Notebook on an antibody Fv against an AlpA-family transcriptional regulator from Sphingomonas

The chemical problem is a mixed surface. The site on this regulator is mostly helical and rich in arginine and lysine, but it also holds a leucine, a glutamate and a glutamine, and it is edged by loops carrying histidine, threonine, proline and tryptophan. A binder has to meet positive charge, polar groups and greasy patches within one footprint. Every structure here, and every stated effect on binding, comes from computation and not from a laboratory test.

Target sequence: MTQQAEKSRWEGPLPFTPRMLDADLAALYMGVSRRKFLTRVEQHTYPAPTRDGGNTVWDRHVLDRYLDARSGLA

Starting antibody, heavy then light chain: VH: EVQLVESGGGLVQPGGSLRLSCAASGYTISDYAMNWVRQAPGKGLEWVGWINAAIGESTYAADFKRRFTFSLDTSKSTAYLQMNSLRAEDTAVYYCAKGSLLDDEDDGDGGVWGQGTLVTVSS VL: DIQMTQSPSSLSASVGDRVTITCSASQDIEEVLNWYQQKPGKAPKVLIYFADNLQSGVPSRFSGSGSGTDFTLTISSLQPEDFATYYCQQSISPFSTFGQGTKVEIK

Computed backbone of the complex, before any changes:
């Protein structure tokens, strides 16, 4: 199941990019399917999630720093 | 065909050291995390940790952090587990395992385990 | 650490029975959960990955379901070769964990 916006907590078009992303939004942000995103998390290629209350979420800035380091921009 | 073969197990005295090898074939080991898992006789599976060369990181379960070190030799397609300060409770079969792959374009796979190598820590 | 609790710890079943094993996570792991089969003296073998994906070469009588915290492995009609110990594993956390195992015995 690629690009499943309906699994996001966000039901319609987002007015802004949230700082804390669930798995669907994190995958969309990284430009990959949910399946590929979670596989890369399982492989530890992508950063691990944190918890927010009881929800599994990714900090967008952590994803940014990860990508910056891999591309040599940091 | 993806294959993992562990070696280097044997008998060692408490306080001793041992290095295990995990020879990989059929894929590029720097593209996937390599997991180490152990199983004491008659017990369940215990995760030891992982190493991922693509990001230069390793993580160890707390009980192993100071005593075990992972490394890779990508030119030999081999992962290593260096074990120091061994204790009787470290007696186990040690496995290496490649993680899952789930891809949008191809059928995924759930990864692969080696056959294991026995480490016995005894006086 | 995320704790994985399997139920039951063991069971006895006859050939042809439907067997259900559950695995509960102490916190949300999405679908990043695998099921393994292990026979005595052998390495674990992947049955199901990412909660419900059947590994190639595994018979279709095996199936997985669940997401979040509660997961189920089902064997629709138990065969003699299915008597083994089954484990679940989460890998969403940097600190992966296994369930304690479920031994399925012939009776």
């Amino acid at each position: 199941m690629t690009q499943q916006a309906e699994k996001s907590r966000w039901e319609g078009p987002l007015p802004f990019t949230p700082r804390m992303l669930d798995a669907d939004l994190a995958a969309l942000y990284m430009g990959v399917s949910r399946r590929k995103f979670l596989t890369r998390v399982e492989q530890h290629t992508y950063p691990a999630p944190t918890r927010d209350g009881g929800n599994t979420v990714w900090d967008r800035h952590v994803l940014d720093r990860y990508l910056d380091a891999r591309s040599g921009l940091a | 065909e993806v294959q993992l073969v562990e070696s280097g197990g044997g008998l060692v005295q408490p306080g001793g050291s041992l290095r295990l090898s995990c020879a990989a074939s059929g894929y590029t080991i720097s593209d996937y995390a390599m997991n180490w898992v152990r199983q004491a006789p008659g017990k369940g599976l215990e995760w030891v940790g992982w190493i991922n060369a693509a990001i230069g990181e390793s993580t160890y379960a707390a009980d192993f952090k100071r005593r075990f070190t992972f490394s890779l030799d990508t030119s030999k397609s081999t992962a290593y587990l260096q074990m120091n300060s061994l204790r009787a409770e470290d007696t186990a079969v040690y496995y290496c395992a490649k993680g899952s792959l789930l891809d949008d374009e191809d059928d995924g796979d759930g990864g692969v385990w080696g056959q294991g190598t026995l480490v016995t820590v005894s006086s | 650490d995320i704790q994985m609790t399997q139920s039951p710890s063991s069971l006895s079943a006859s050939v042809g029975d439907r067997v259900t094993i559950t695995c509960s996570a102490s916190q949300d792991i999405e679908e990043v959960l695998n099921w393994y089969q292990q026979k005595p003296g052998k390495a674990p073998k992947v049955l199901i990955y990412f909660a419900d994906n059947l590994q190639s070469g595994v018979p279709s009588r095996f199936s997985g379901s669940g997401s979040g915290t509660d997961f189920t492995l089902t064997i629709s009609s138990l065969q003699p070769e299915d008597f083994a110990t089954y484990y679940c594993q989460q890998s969403i956390s940097p600190f992966s964990t296994f369930g304690q195992g479920t031994k399925v015995e012939i009776k």

Residues are numbered sequentially along each chain, not by an antibody scheme. In the starting model, heavy A33 and N52 hydrogen-bond to the target's Q43, and heavy W50 sits against H44. Heavy D103 pairs with K36, light E30 and E31 pair with R34, and light F50 covers L38, T39 and E42. This is the first parent sequence.

The first mutant combines three edits: heavy L101G and L102I in CDR-H3, and light S91I in CDR-L3. Together they are predicted to diminish binding. Heavy L102 lies against the target's R35 and its backbone hydrogen-bonds to T39; I102 still touches both residues but loses that bond. Residue 101 makes only marginal contact before and after, and I91 stays on E42 as S91 did. The lost bond may contribute, though the three edits cannot be separated. The parent sequence stays.

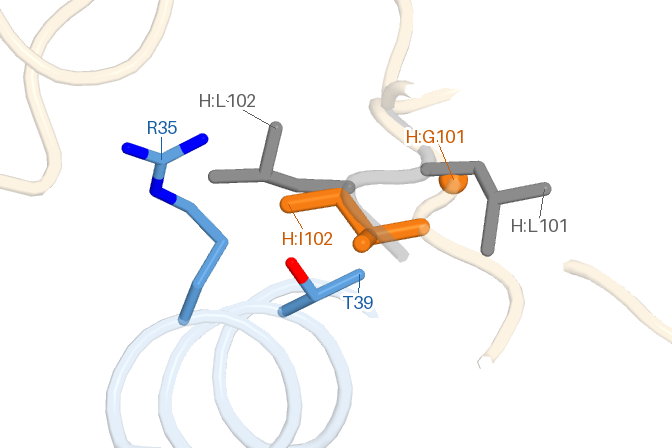
Heavy L101G and L102I near target R35 and T39, with the old side chains gray, the new ones orange and the target's residues blue. Here and below, any dashes link polar atoms that lie close in one sampled model; only those that persist from model to model count as bonds in the text.

The next mutant has one edit, light F50Y in CDR-L2. It is predicted to destabilize the complex. F50 lies across the target's L38, T39 and E42, while Y50 has no reliably predicted placement. The edit adds a single hydroxyl to the ring, so a likely reason is that this polar group suits the partly greasy contact poorly. F50 stays.

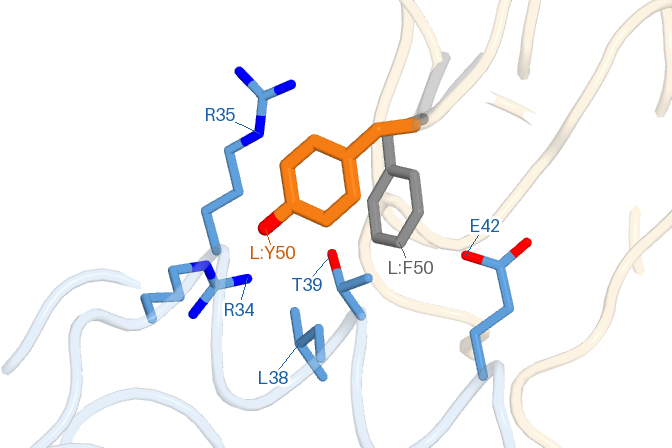
Light F50Y, with target R34, R35, L38, T39 and E42.

Heavy L102A now tests the CDR-H3 leucine alone. Binding is predicted to hold about level. A102 gives up the contact with the target's R35 and the backbone bond to T39, keeping only a slight touch on T39, while light F50 picks up R35. Probably the leucine's bulk matters little here, since most of it can go without a predicted cost. The edit is not carried forward.

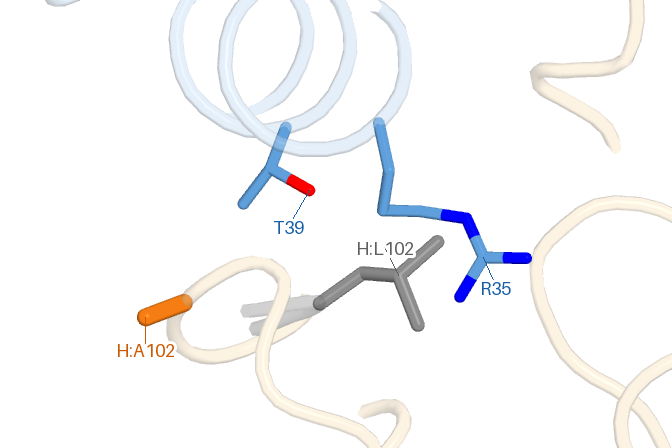
Heavy L102A, with target R35 and T39.

Light D28E lengthens an acidic side chain in CDR-L1, at the target's T56. The edit is predicted to diminish binding. D28 packs on T56 and its backbone hydrogen-bonds there; E28 keeps the backbone bond and adds another to the backbone of G54, but the packing goes. Elsewhere, light F50 leaves E42 and heavy I55 leaves T45. Charge is unchanged, so the extra length is the likelier culprit. D28 stays.

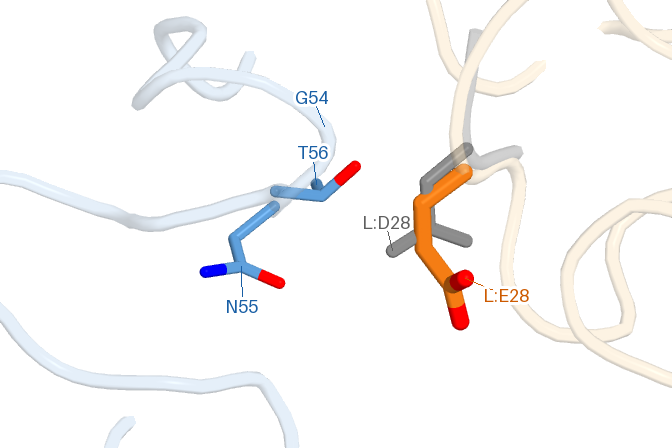
Light D28E, with target G54, N55 and T56.

Heavy W50N replaces a large aromatic residue in CDR-H2 with a small polar one. This mutant is predicted to destabilize the complex. W50 both packs on the target's H44 and hydrogen-bonds to it, whereas N50 cannot be placed with confidence. Asparagine can still hydrogen-bond, so the loss of the broad aromatic surface is a reasonable explanation. W50 stays.

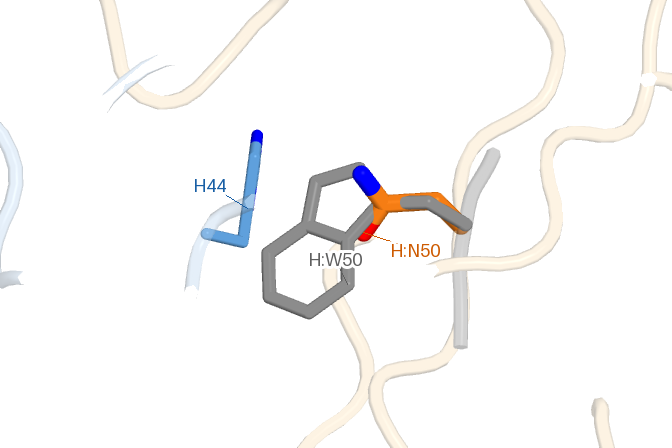
Heavy W50N, with target H44.

Three CDR-H3 edits come together next: heavy L101S, D103E and D104A. No real shift in binding is predicted. D103 has a salt bridge with the target's K36 and D104 a hydrogen bond to S33; in the mutant, none of the three new residues keeps a lasting target contact. Heavy I55 gains H44 and light I92 gains W58, which may offset what is lost. The parent sequence is unchanged.

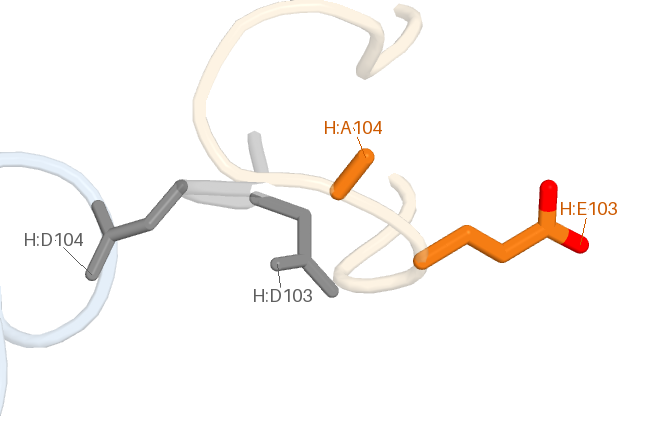
Heavy D103E and D104A, with the old binder laid onto the new pose and no target residue close enough to be drawn.

Heavy A33H puts an imidazole in CDR-H1, where a small alanine sits on the target's Q43. The edit is predicted to diminish binding, even though H33 reaches more of the target. It touches E42, Q43 and H44, keeps the backbone bond to Q43 and adds a side-chain bond to the same residue. The only listed loss is the backbone bond from heavy S100 to E42. The contacts do not account for the result; crowding by the larger ring is one possibility. A33 stays.

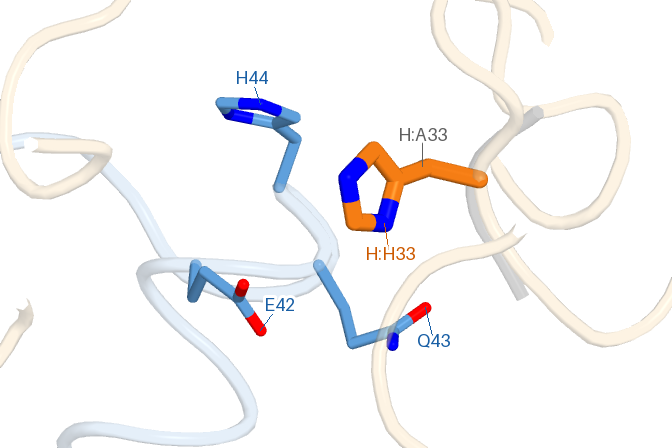
Heavy A33H, with target E42, Q43 and H44.

Two edits arrive as a pair: heavy Y32P in CDR-H1 and S100R in CDR-H3. The pair is predicted to boost binding. Y32 packs on the target's Q43, which P32 only grazes. S100 uses its backbone to bond with E42 and Q43; R100 gives up those bonds and lies on T39 instead, while light F50 gains R35. The longer arginine may help by reaching T39, but the pair does not show which edit matters. Both are carried forward, so the parent sequence now has P32 and R100.

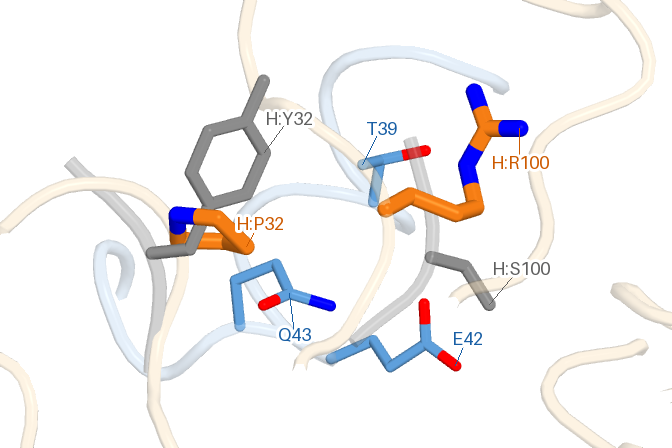
Heavy Y32P and S100R, with target T39, E42 and Q43.

Against this new parent, heavy N52Y enlarges a polar CDR-H2 residue. It is predicted to destabilize the complex. The N52 side chain bonds to the backbone of the target's Q43 and to T45; Y52 merely brushes Q43, H44 and T45. Heavy A33 and I55 also lose their packing on Q43 and T45. Tyrosine is probably too bulky to keep the small amide's bonds. N52 stays.

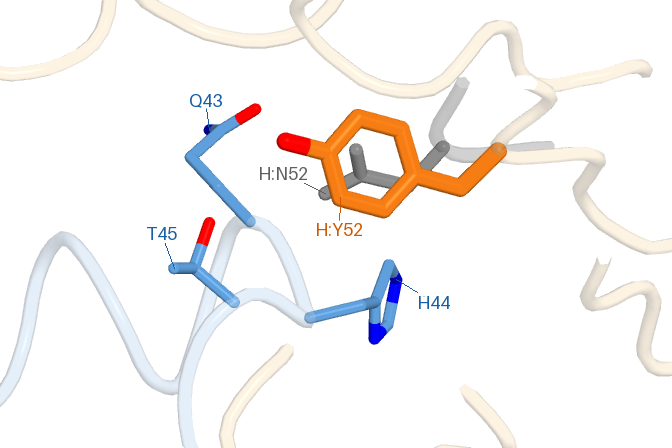
Heavy N52Y, with target Q43, H44 and T45.

Heavy I55L, heavy R100M and light N53S are tried as a set. Binding is predicted to stay much the same. L55 keeps the target's T45 and adds Y66, and S53 forms a hydrogen bond with R35. M100, however, only skims T39 and Q43, and light F50 lets go of T39. Gains and losses seem to cancel, and no single edit can be judged. None is carried forward.

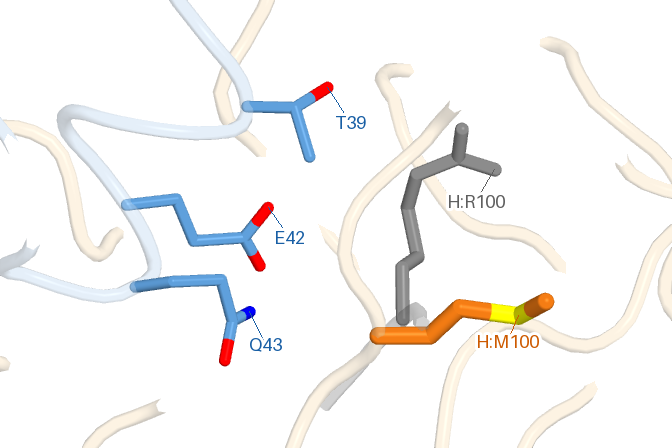
Heavy R100M, with target T39, E42 and Q43.

The next set is heavy A33R, N52S and D106E, one edit in each heavy-chain CDR. The trio is predicted to diminish binding. R33 spreads over the target's Q43 and H44 and bonds to the Q43 backbone through its side chain. S52, by contrast, has no lasting contact where N52 bonds to Q43 and T45, and E106 loses the salt bridge that D106 makes with R35. Those two losses plausibly outweigh what R33 adds, though the shares are unknown. The parent sequence stays.

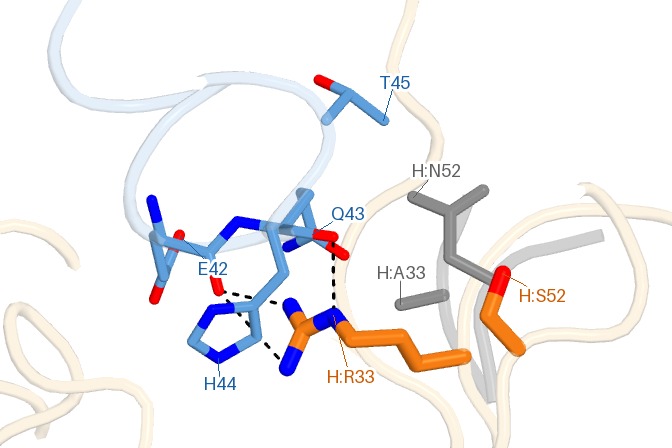
Heavy A33R and N52S, with target E42, Q43, H44 and T45.

Heavy N52L is paired with G110L, at the far end of CDR-H3. Together they are predicted to diminish binding severely. G110 has no steady target contact to lose, but N52 holds its bonds to the target's Q43 and T45, and neither new leucine has a dependable position. Leucine's side chain cannot hydrogen-bond, which probably hurts at residue 52; how much L110 adds is unresolved. Neither edit is kept.

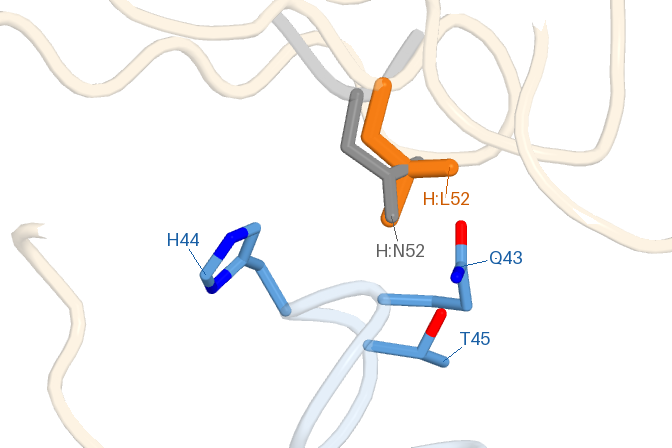
Heavy N52L, with the variant laid onto the earlier design's pose beside target Q43, H44 and T45.

Heavy I55Y, light S91H and light I92L are combined. The set is predicted to destabilize the complex. Y55 swaps the target's T45 for Y66. H91 keeps E42 and adds a hydrogen bond to H44, and L92 stays on P49 just as I92 does. Meanwhile, heavy N52 loses its bond to the Q43 backbone, which may be the costly change, but the set cannot assign blame. The parent sequence stays.

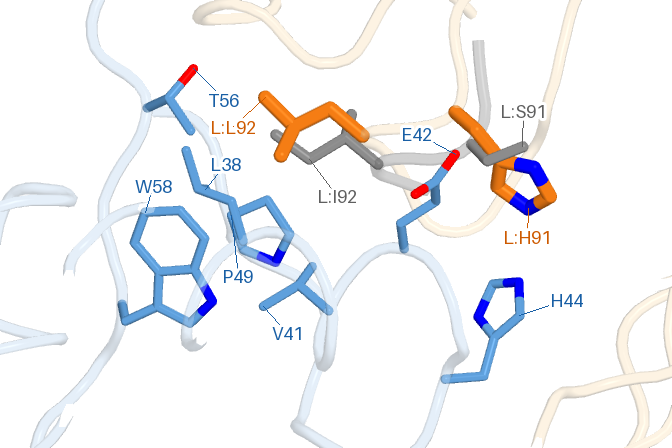
Light S91H and I92L, with target residues including E42, H44, P49 and W58.

Heavy A33G takes a single methyl group from the CDR-H1 alanine. Even this small edit is predicted to diminish binding. A33 packs on the target's Q43 and bonds to it through its backbone, while G33 scarcely meets it. Heavy W50 loses its bond to H44 and heavy I55 its packing on T45, despite a new salt bridge from heavy D103 to R40. The methyl probably helps fill the space beside Q43. A33 stays.

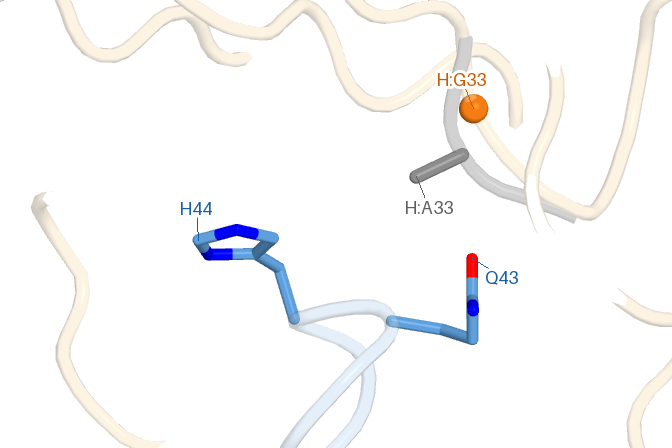
Heavy A33G, with target Q43 and H44.

Heavy L102Q and light D28R change two loops at once. Binding is predicted to come out roughly even. L102 now packs on the target's R40 and Q43; Q102 keeps R40 and gains a hydrogen bond to T45. R28 retains the backbone bond to T56 and reaches G54, but loses the aspartate's side-chain bond to T56. The exchange looks balanced, and an effect of either edit could be masked by the other. Neither is carried forward.

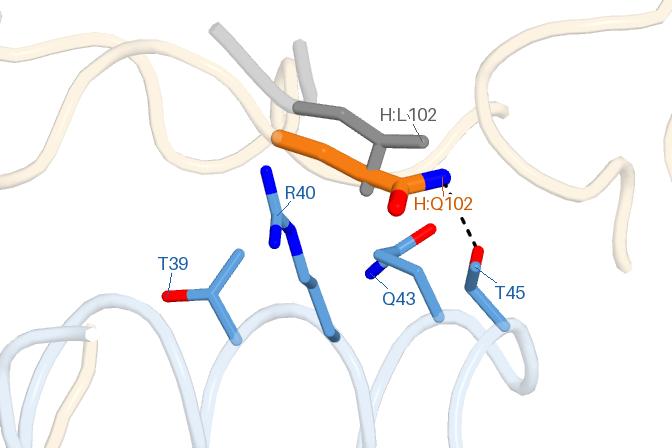
Heavy L102Q, with target T39, R40, Q43 and T45.

Heavy G99Y, alone, introduces an aromatic side chain into CDR-H3. The edit is predicted to stabilize the complex. G99 only grazes the target's Q43, whereas Y99 packs on E42, and light S91 gains a hydrogen bond to E42. Heavy I55 loses T45 and heavy L102 loses R40 and Q43, so the gain is not free. The tyrosine likely supplies contact surface that glycine lacks. Y99 joins P32 and R100 in the parent sequence.

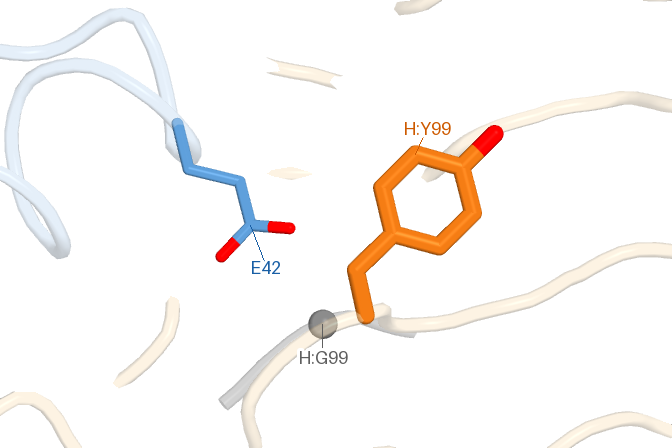
Heavy G99Y, with the old binder laid onto the new pose and target E42 drawn.

Heavy R100S returns one CDR-H3 position to its original serine. This edit is predicted to diminish binding. R100 packs on the target's T39, although it sits near the like-charged R35. S100 escapes that repulsion and forms bonds to E42, by its side chain, and Q43, by its backbone, but leaves T39. Contact made by the longer side chain may outweigh the charge penalty. R100 stays.

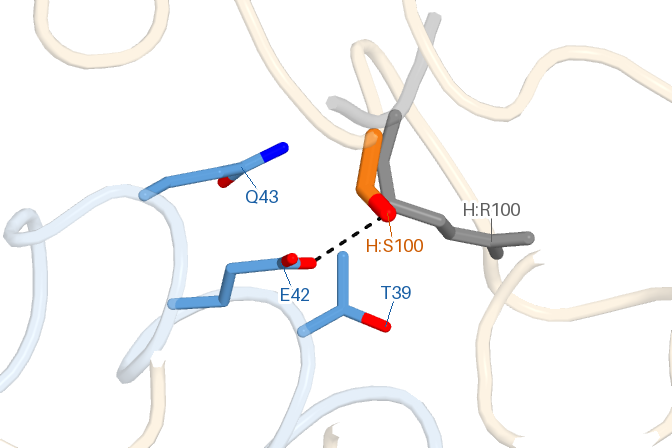
Heavy R100S, with target T39, E42 and Q43.

Three edits are made together: heavy P32Y, heavy L102D and light E30L. The combination is predicted to boost binding. Y32 packs on the target's Q43 again, where P32 barely reaches. D102 packs on K36 and R40 and forms a salt bridge with R40, replacing a leucine with only faint contacts. L30 gives up E30's salt bridge with R34 but covers L38, T56 and W58. Acid against base and grease against grease are plausible reasons, but the credit stays shared. All three edits are carried forward.

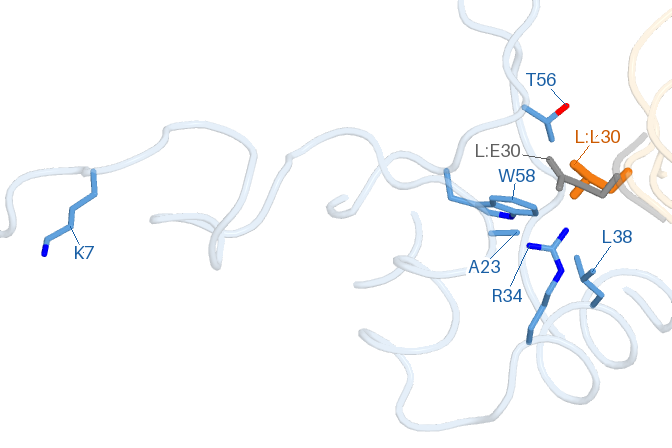
Light E30L, with target residues including R34, L38, T56 and W58.

The last parent sequence is the overall best, and its binding is predicted to be much stronger than the starting antibody's. It differs from the start at heavy Y99, R100 and D102 and at light L30; heavy residue 32 is tyrosine once more.

Final antibody, heavy then light chain: VH: EVQLVESGGGLVQPGGSLRLSCAASGYTISDYAMNWVRQAPGKGLEWVGWINAAIGESTYAADFKRRFTFSLDTSKSTAYLQMNSLRAEDTAVYYCAKYRLDDDEDDGDGGVWGQGTLVTVSS VL: DIQMTQSPSSLSASVGDRVTITCSASQDILEVLNWYQQKPGKAPKVLIYFADNLQSGVPSRFSGSGSGTDFTLTISSLQPEDFATYYCQQSISPFSTFGQGTKVEIK

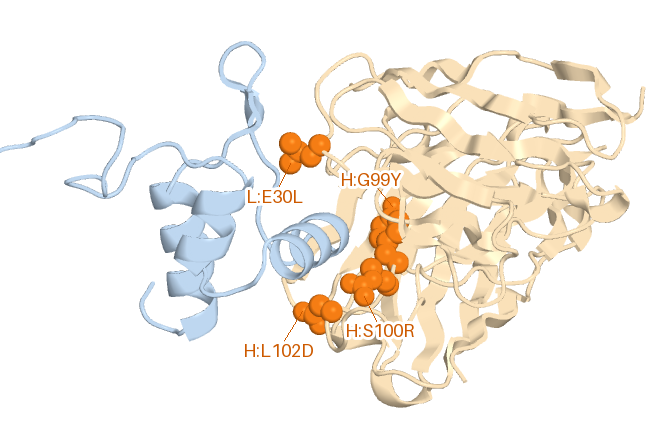
The whole final complex, with the target pale blue, the binder pale orange and the side chains that differ from the start shown as orange spheres.

What the predictions favor is a polar core with aromatic and charged support. Around the target's Q43 and H44, heavy residue 33 should stay alanine: glycine alone and histidine alone both fare worse, as does a set containing arginine. Heavy residue 52 should stay asparagine, whose side chain bonds to the Q43 backbone. Tyrosine alone loses there, and so do the combinations with serine and leucine. Heavy W50 is favored for its broad aromatic contact with H44.

In CDR-H3, tyrosine at residue 99 is favored over glycine, giving E42 an aromatic neighbor. Arginine at residue 100 is favored over serine despite the nearby R35, while methionine there has been tried only within a level-scoring set. Residue 102 tolerates alanine; aspartate suits the basic K36 and R40 on paper, but its benefit is seen only alongside other edits.

On the light chain, F50 should keep its plain ring over L38, T39 and E42, since an added hydroxyl is predicted to hurt. D28 is preferred to glutamate near T56, while arginine there has been tried only with another edit. Leucine at residue 30 offers a greasy side chain to L38 and W58, again with shared credit. The main things to avoid are bulk at heavy 33, loss of the asparagine at heavy 52, and the assumption that more contacts mean better binding: the histidine at heavy 33 gains contacts and is still predicted to bind less well.